# Mutating a minibinder against an HTH arsR-type domain-containing protein

The target is an HTH arsR-type domain-containing protein.

Target sequence: MENKYQNNAKVFKALCDPNRLMIMEMLQSGERCACEILEDLQIGQSTLSHHMKILCDSGLVDSRREGKWMYYSINKEGCEAAKNLLDEITSQKESNNVGGQKCEC

Starting binder sequence: GVEELVREALRLLEEIEEKPPKIANYVNVQFQLFDMWEKAKNDPEERRRILRKGLRELEISARYMREDEDYTPELAELLRRLIEVLRRAQ

Structure prediction before any mutation:
């Protein structure tokens, strides 16, 4: 990860997929195992694994392995950081020097 | 035999799992399939179906893994060996 823009972009890329948004919604009610998620999504097991890697890399989701099973949960700190990031990058900054520059064409 | 190949595949999977925890996301389905394979010991047709599914799923995961930032030459070699073992077990 070379810079903050690349790291920050991972958060938005992680949410830029309908299946991953549905996964996030499913996790709102608590930790889920991969099999529970698969029942609702109508996708292949390896495709789910790919989505979960992306969500975990973004910091939005935690994973743990117990025996042969993967379990996933919302990372509360990661999600709070993502909300703060969005607020920060969409904030309008006040400018003391408005207008006045002329286009030199 | 096939059982020896499956045991070798499990050893390779355990080695892959020792990599950073997020890589485990790609291969967790294989652990589930081998558990199903063990439980199907009295059903050879089901065991063959499980091994075919395992190879197919692993090949799909491998395509995703090759584009992942965490993909290393060491992981690539382990994955290549695992695919080879599963192909021989067919």
């Amino acid at each position: 990860m070379e810079n903050k823009y690349q790291n920050n972009a991972k958060v938005f890329k992680a949410l830029c997929d309908p299946n991953r948004l549905m996964i996030m919604e499913m996790l709102q009610s608590g930790e889920r195992c991969a099999c529970e998620i698969l029942e609702d999504l109508q996708i292949g097991q390896s495709t789910l694994s790919h989505h979960m890697k992306i969500l975990c890399d973004s910091g939005l989701v935690d994973s743990r392995r117990e025996g042969k099973w993967m379990y996933y949960s919302i990372n509360k700190e990661g999600c709070e950081a993502a909300k703060n990031l969005l607020d920060e990058i969409t904030s309008q900054k006040e400018s003391n020097n408005v207008g006045g520059q002329k286009c030199e064409c | 035999g096939v059982e020896e190949l499956v045991r070798e595949a499990l050893r390779l999977l355990e080695e892959i799992e020792e990599k950073p925890p997020k890589i485990a996301n790609y291969v967790n389905v294989q652990f589930q399939l081998f558990d199903m394979w063990e439980k199907a010991k009295n059903d050879p047709e089901e065991r063959r179906r499980i091994l075919r599914k395992g190879l197919r799923e692993l090949e799909i995961s491998a395509r995703y893994m090759r584009e992942d930032e965490d993909y290393t030459p060491e992981l690539a070699e382990l994955l290549r060996r695992l695919i080879e073992v599963l192909r021989r077990a067919q």

All structures and binding changes here come from computational predictions for each mutant, not from measurements.

## F31D, E57L and D68A

Problem: Evaluate F31D, E57L and D68A together: is the predicted binder better, worse or equivalent?

Solution: Worse, and the mutant cannot be placed reliably on the target. In the starting binder, Phe31 rests against target Arg65 and Lys68, Glu57 hydrogen-bonds to target Ser46, and Asp68 forms a salt bridge with target Lys53. Each mutation removes the chemistry behind one of these interactions, so any could be responsible.

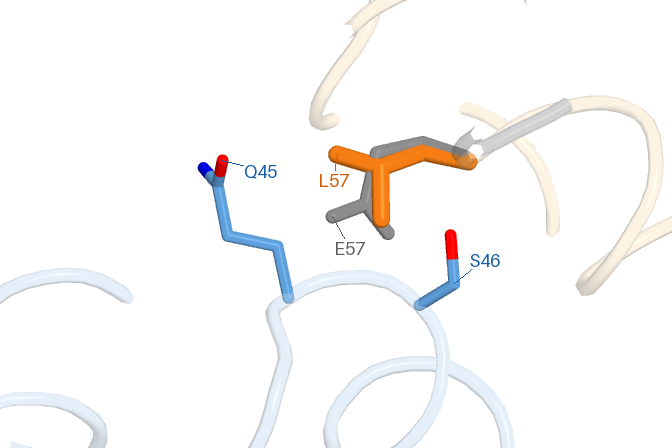
E57L near target Gln45 and Ser46, with the mutant overlaid on the earlier pose, the old side chain gray, the new one orange and target residues blue. Each close-up shows one of several predicted models, with close polar atoms joined by dashes; only those that persist from model to model count as bonds in the text.

## N25I

Problem: Is N25I predicted to be harmful or helpful to the complex?

Solution: Very helpful. In the binder's second helix, Asn25 touches target Lys53 and hydrogen-bonds to target Tyr72. Ile25 gives up that bond, keeps the backbone hydrogen bond to target Ser49, and nestles among target Ser49, Lys53, Cys56, Ser63 and Tyr72. Nonpolar packing apparently suits this patch, outweighing the lost contacts of binder Tyr26 with target His50 and binder Phe31 with target Lys68. This mutant becomes the parent sequence.

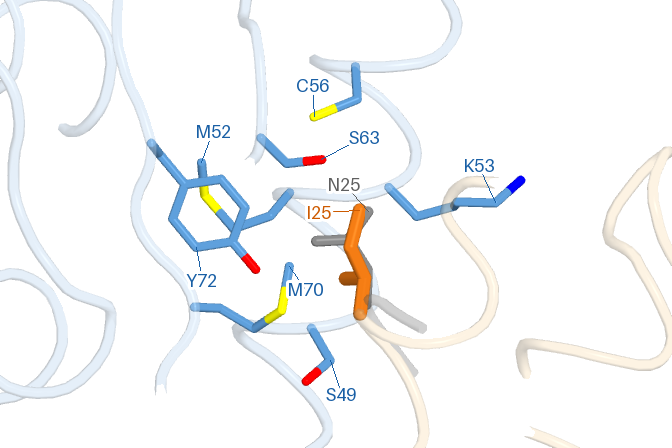
N25I among target Ser49, Met52, Lys53, Cys56, Ser63, Met70 and Tyr72.

## E3D

Problem: Does E3D weaken the modelled interaction with the target?

Solution: No, it is essentially unaffected. Position 3 lies in the binder's first helix, where neither glutamate nor the shorter aspartate makes a lasting target contact. The parent sequence keeps Glu3.

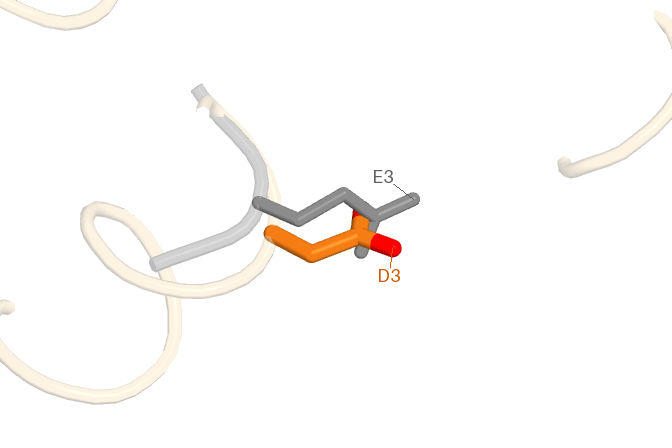
E3D, with no target residue near enough to be drawn.

## E57S and D70E

Problem: How does the E57S, D70E mutant stack up against the parent sequence on predicted binding?

Solution: Far behind it, with no dependable bound arrangement. Glu57, in the binder's third helix, normally hydrogen-bonds to target Ser46, while loop residue Asp70 pairs with target Lys53. Serine may be too short, or glutamate may misplace the loop's charge, but the effects cannot be separated.

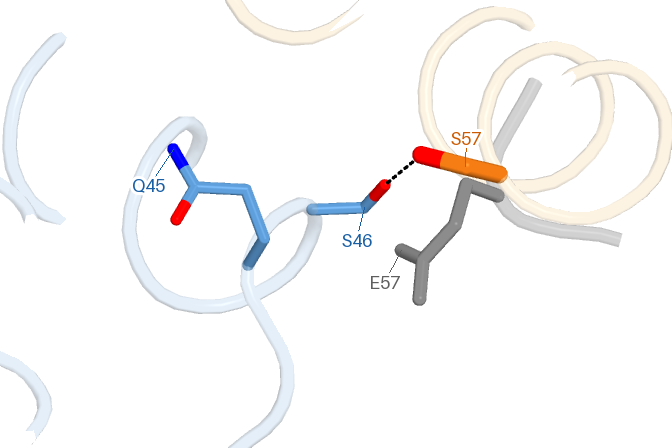
E57S beside target Gln45 and Ser46.

## V29I, Y64F and E69I

Problem: Are V29I, Y64F and E69I expected to reinforce the interaction?

Solution: No, they likely undermine it. Binder Ile29 still meets target Gln45, and binder Phe64 still meets target Thr47 and His50. Ile69 in the binder's loop, however, cannot keep glutamate's salt bridge to target Lys10, and the bridge from binder Asp35 to target Lys68 also disappears. Lost charge pairing is a plausible cause.

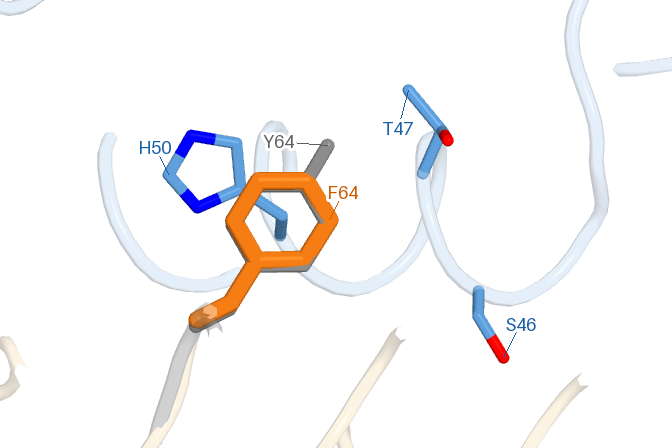
Y64F beside target Ser46, Thr47 and His50.

## Y26G, D35Q and Y64L

Problem: Do Y26G, D35Q and Y64L make the binder stickier in the prediction?

Solution: No, much less sticky, and its placement becomes uncertain. The binder loses the Tyr26 ring against target Lys53, the Asp35 charge paired with target Lys68, and the Tyr64 ring against target Thr47 and His50. Glycine may also loosen the second helix.

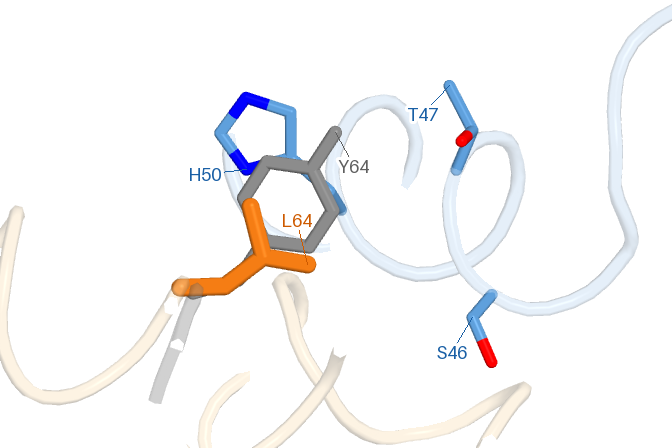
Y64L, overlaid on the earlier pose, near target Ser46, Thr47 and His50.

## Y26A

Problem: Evaluate Y26A: better, worse or equivalent in predicted binding?

Solution: Far worse. Binder Tyr26 lies against target Lys53, and with alanine there the model finds no convincing complex. Since alanine favors helices, the missing aromatic side chain is the likelier cause, and its absence could also account for the previous mutant's result.

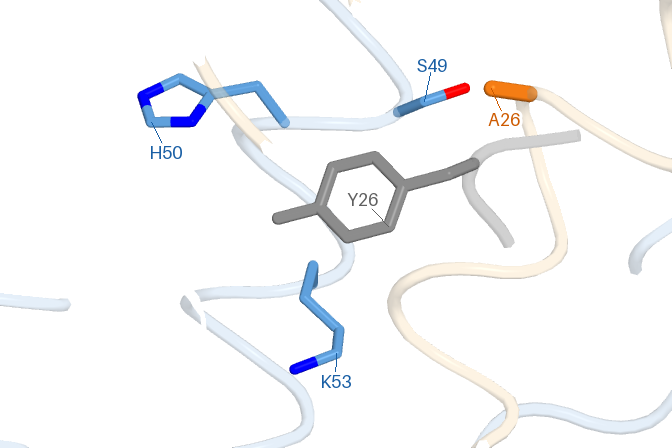
Y26A, overlaid on the earlier pose, near target Ser49, His50 and Lys53.

## P20F, S61A and R81E

Problem: Are P20F, S61A and R81E harmful or helpful to the modelled complex?

Solution: Helpful. Binder positions 20, in a loop, and 81, in the fourth helix, make no steady target contact before or after. Ala61 loses serine's hydrogen bond to target Ser46 and only grazes it. Binder Tyr26 gains contact with target Ser49 and His50, while binder Lys22 eases off target Lys53 and Cys56, and binder Ile25 off target Ser63. These mixed changes do not clearly explain the gain. All three mutations join the parent sequence.

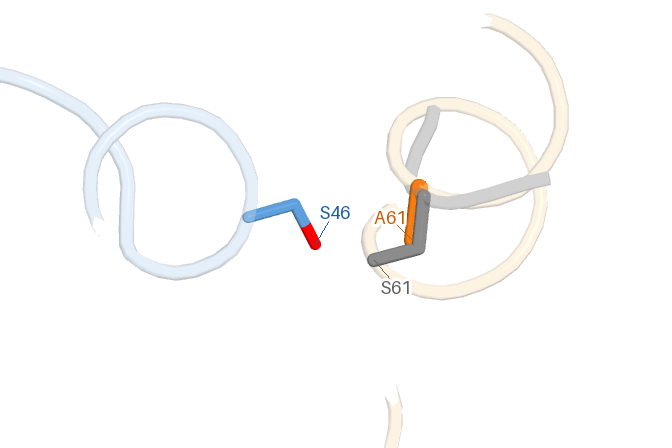
S61A beside target Ser46.

## Q32I, K53Y and Y64Q

Problem: Do Q32I, K53Y and Y64Q weaken the predicted interaction?

Solution: Yes, they weaken it. On the binder, Ile32 stays against target Lys68 and Trp69 but loses glutamine's hydrogen bond to the target Lys68 backbone. Tyr53 drops lysine's bond to target Gln45, and Gln64 keeps target His50 while losing target Ser46 and Thr47. Each mutation costs hydrogen bonding, so the penalty may be shared.

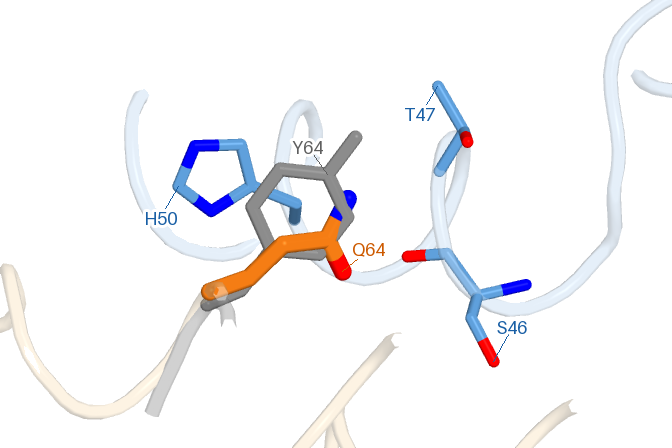
Y64Q near target Ser46, Thr47 and His50.

## I25Q and A61N

Problem: How does the I25Q, A61N mutant compare with the parent sequence on computed binding?

Solution: Far behind it. Binder Gln25 keeps the backbone bond to target Ser49, but trades packing against target Ser49 and Cys56 for Tyr72. New hydrogen bonds, from binder Asn61 to target Ser46 and binder Tyr26 to target His50, do not compensate. Burying a polar amide in isoleucine's place may be costly, though Asn61 could contribute too.

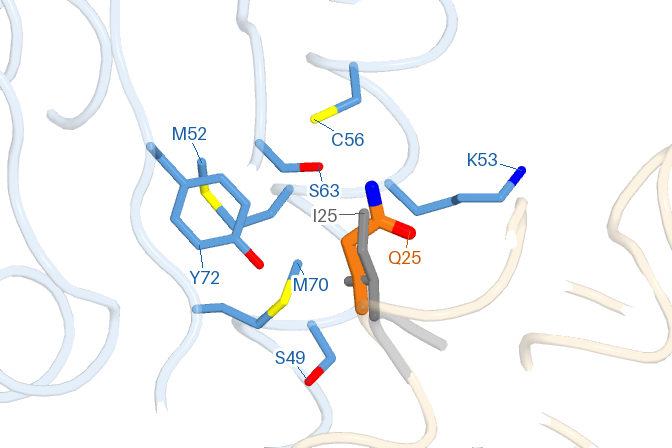
I25Q among target residues including Ser49, Met52, Lys53, Cys56 and Tyr72.

## E69L

Problem: Is E69L expected to reinforce the interaction with the target?

Solution: No, it likely undermines it severely. Binder Glu69 forms a salt bridge with target Lys10, whereas Leu69 merely brushes target Lys53. Packing of binder Ile25 on target Ser49 and binder Asp68 on target Lys53 also goes, although Ile25 gains target Tyr72. The bridge seems worth more than relief from the nearby negative charges of target Glu2 and Asp57.

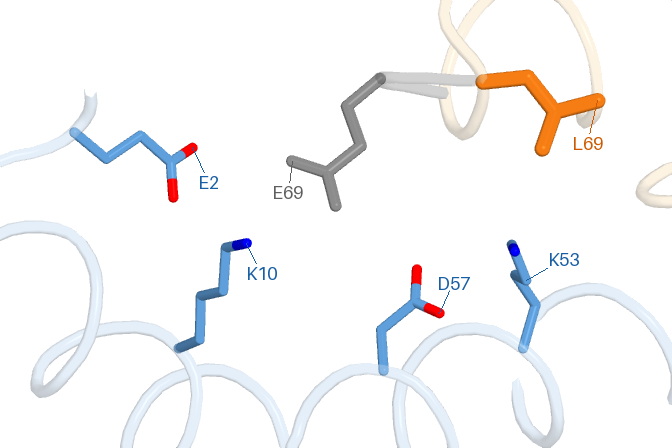
E69L with target Glu2, Lys10, Lys53 and Asp57.

## Q32W and I60Y

Problem: Are Q32W and I60Y predicted to make the binder stickier?

Solution: No, far less sticky. Binder Trp32 touches target Lys68 and Trp69 without glutamine's hydrogen bond, and binder Tyr60 loses most of isoleucine's contact with target Ser46. Hydrogen bonds from binder Asn28, Lys53 and Glu57 are lost too, despite new interactions at binder Asp35 and Ala61. The bulky rings may disturb the surrounding fit.

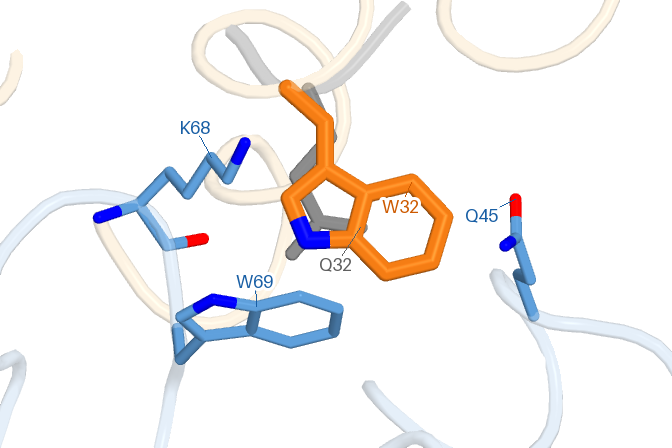
Q32W near target Gln45, Lys68 and Trp69.

## Q30L and K53R

Problem: Evaluate Q30L with K53R: is the predicted binder better, worse or equivalent?

Solution: Better. Position 30, in the binder's second helix, has no stable target contact in either form, and binder Arg53 hydrogen-bonds to target Gln45 as lysine does. Elsewhere, binder Ile23 reaches target Lys53, binder Tyr26 hydrogen-bonds to target His50, and binder Asn28 meets target Arg65, while binder Asn28 and Gln32 release the target Lys68 backbone. A subtle repositioning may explain the gain, but neither mutation can be credited alone. Both enter the parent sequence.

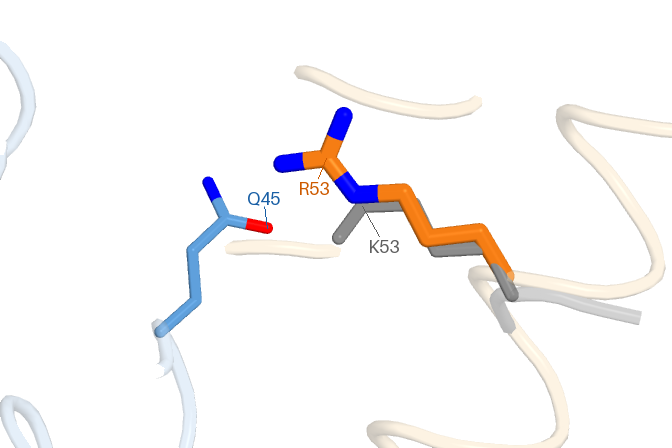
Binder K53R beside target Gln45.

## I25S and R53K

Problem: Are I25S and R53K harmful or helpful to the predicted complex?

Solution: Very harmful. Binder Ile25 sits against target Met52, Lys53 and Tyr72, while the small, polar Ser25 hardly reaches the target and loses the backbone bond to its Ser49. Binder Asn28 and Phe31 also leave target Arg65. Because the restored binder Lys53 still bonds to target Gln45, position 25 is the stronger suspect.

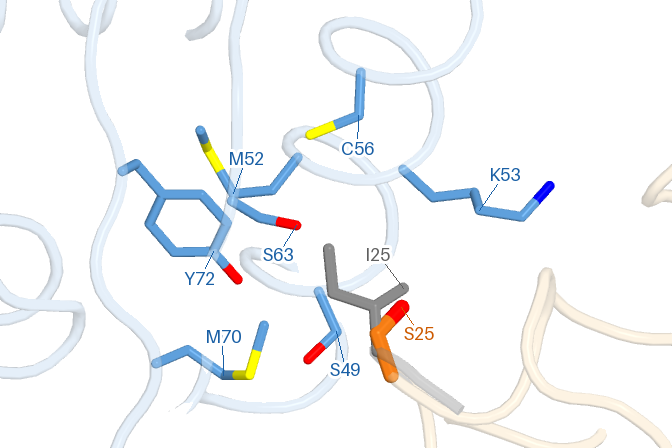
I25S among target residues including Ser49, Met52, Lys53 and Tyr72.

## K22W, Q32I and E57K

Problem: Do K22W, Q32I and E57K weaken the computed interaction?

Solution: Yes, greatly. Binder Trp22 adds packing against target Lys53, and binder Ile32 against target Lys68. Binder Lys57, however, loses all of glutamate's hydrogen bonding to target Ser46, plausibly because its charged amine cannot accept hydrogen bonds. Binder Ile23 also leaves target Lys53, and binder Tyr26 loses its bond to target His50.

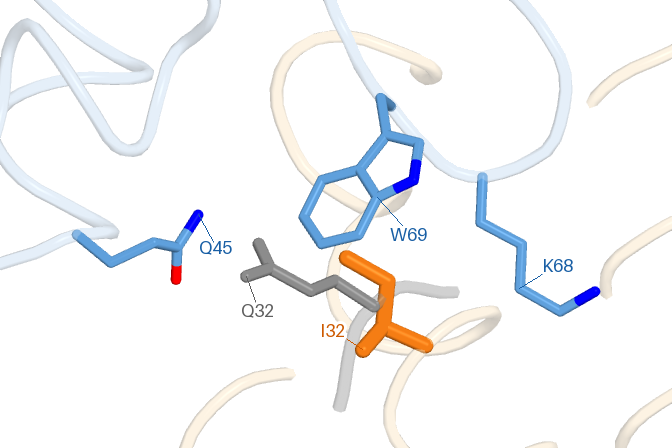
Q32I near target Gln45, Lys68 and Trp69.

## Y64I and E69D

Problem: How does the Y64I, E69D mutant stack up against the parent sequence on modelled binding?

Solution: Behind it. Binder Ile64 retains target His50 but not Thr47. Binder Asp69 loses the bridge to target Lys10 and sits near the like charge of target Glu2, suggesting that reach matters as well as charge. Binder Glu57 also loses part of its bonding to target Ser46.

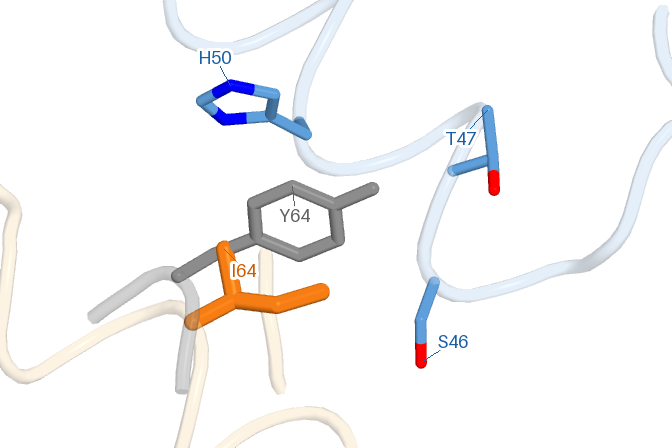
Y64I beside target Ser46, Thr47 and His50.

## I25E, V29F and Q32Y

Problem: Are I25E, V29F and Q32Y predicted to reinforce the interaction?

Solution: No, they likely undermine it. Binder Glu25 gains hydrogen bonds to target Ser63 and Tyr72, binder Phe29 extends to target Ser46, and binder Tyr32 bonds backbone to backbone with target Lys68. Yet position 25 loses target Met52, and binder Ile23 and Tyr26 shed contacts. The cost of stripping water from Glu25 may exceed what the new bonds return.

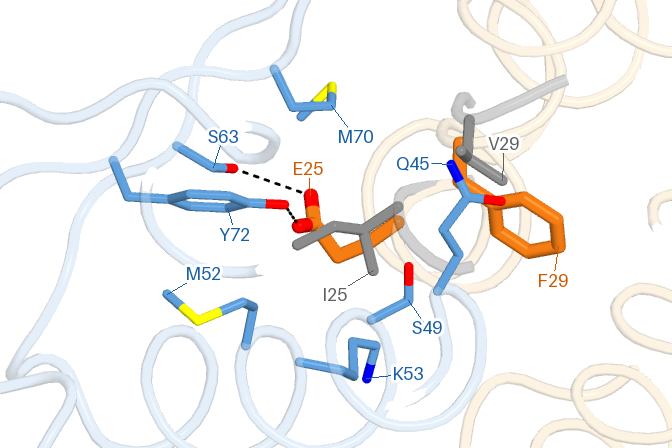
I25E and V29F with target residues including Gln45, Met52, Ser63 and Tyr72.

## Q32N and E57R

Problem: Do Q32N and E57R make the modelled binder stickier?

Solution: No, less sticky. Binder Asn32 keeps target Trp69 and adds target Lys68. Binder Arg57 leans on target Gln45 and retains its own backbone bond to target Ser46, but glutamate's side-chain bonds to that serine are gone, which probably contributes to the decline.

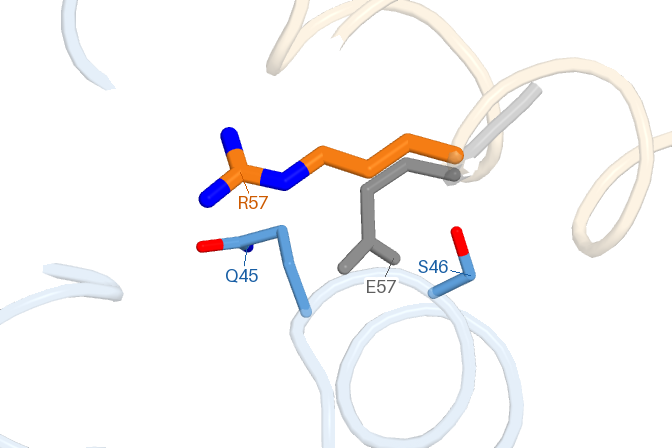
E57R beside target Gln45 and Ser46.

## What the predictions favor

The best design carries P20F, N25I, Q30L, K53R, S61A and R81E, and is predicted to bind far better than the starting binder, with a confidently modelled interface.

Final binder sequence: GVEELVREALRLLEEIEEKFPKIAIYVNVLFQLFDMWEKAKNDPEERRRILRRGLRELEIAARYMREDEDYTPELAELLRELIEVLRRAQ

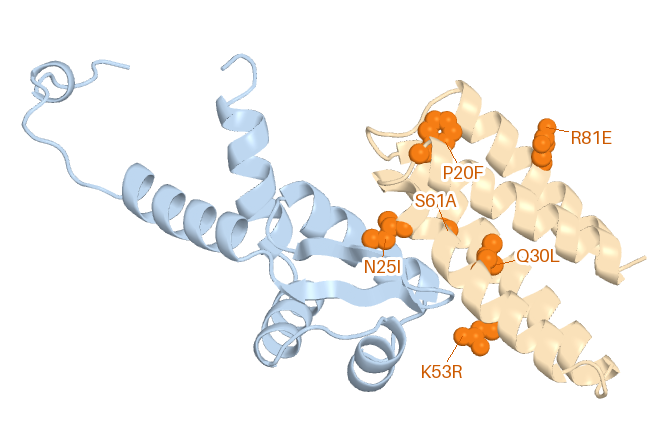
The whole final complex, with the target pale blue, the binder pale orange and side chains that differ from the start as orange spheres.

The clearest preferences come from single mutations. The predictions favor nonpolar isoleucine at binder position 25, against target Met52, Lys53 and Tyr72, and aromatic tyrosine at position 26, against target Ser49, His50 and Lys53. At binder position 69, they favor an acid long enough to reach target Lys10.

Combined mutations give less direct support to binder Glu57 bonding with target Ser46, binder Tyr64 covering target Thr47 and His50, and binder Gln32 beside target Trp69: every mutant replacing one of them falls behind. Around these, binder Arg53 bonds to target Gln45, and the binder's acids meet the target's positive charges, Glu17 with Arg65, Asp35 with Lys68, and Asp68 and Asp70 with Lys53.

On the binder, the predictions disfavor polar or charged residues at 25, tiny ones at 26, hydrophobic ones at 69 and, more tentatively, short, nonpolar or positive ones at 57. Extra bulk or new hydrogen bonds do not rescue predicted binding in the mutants that give up these central contacts.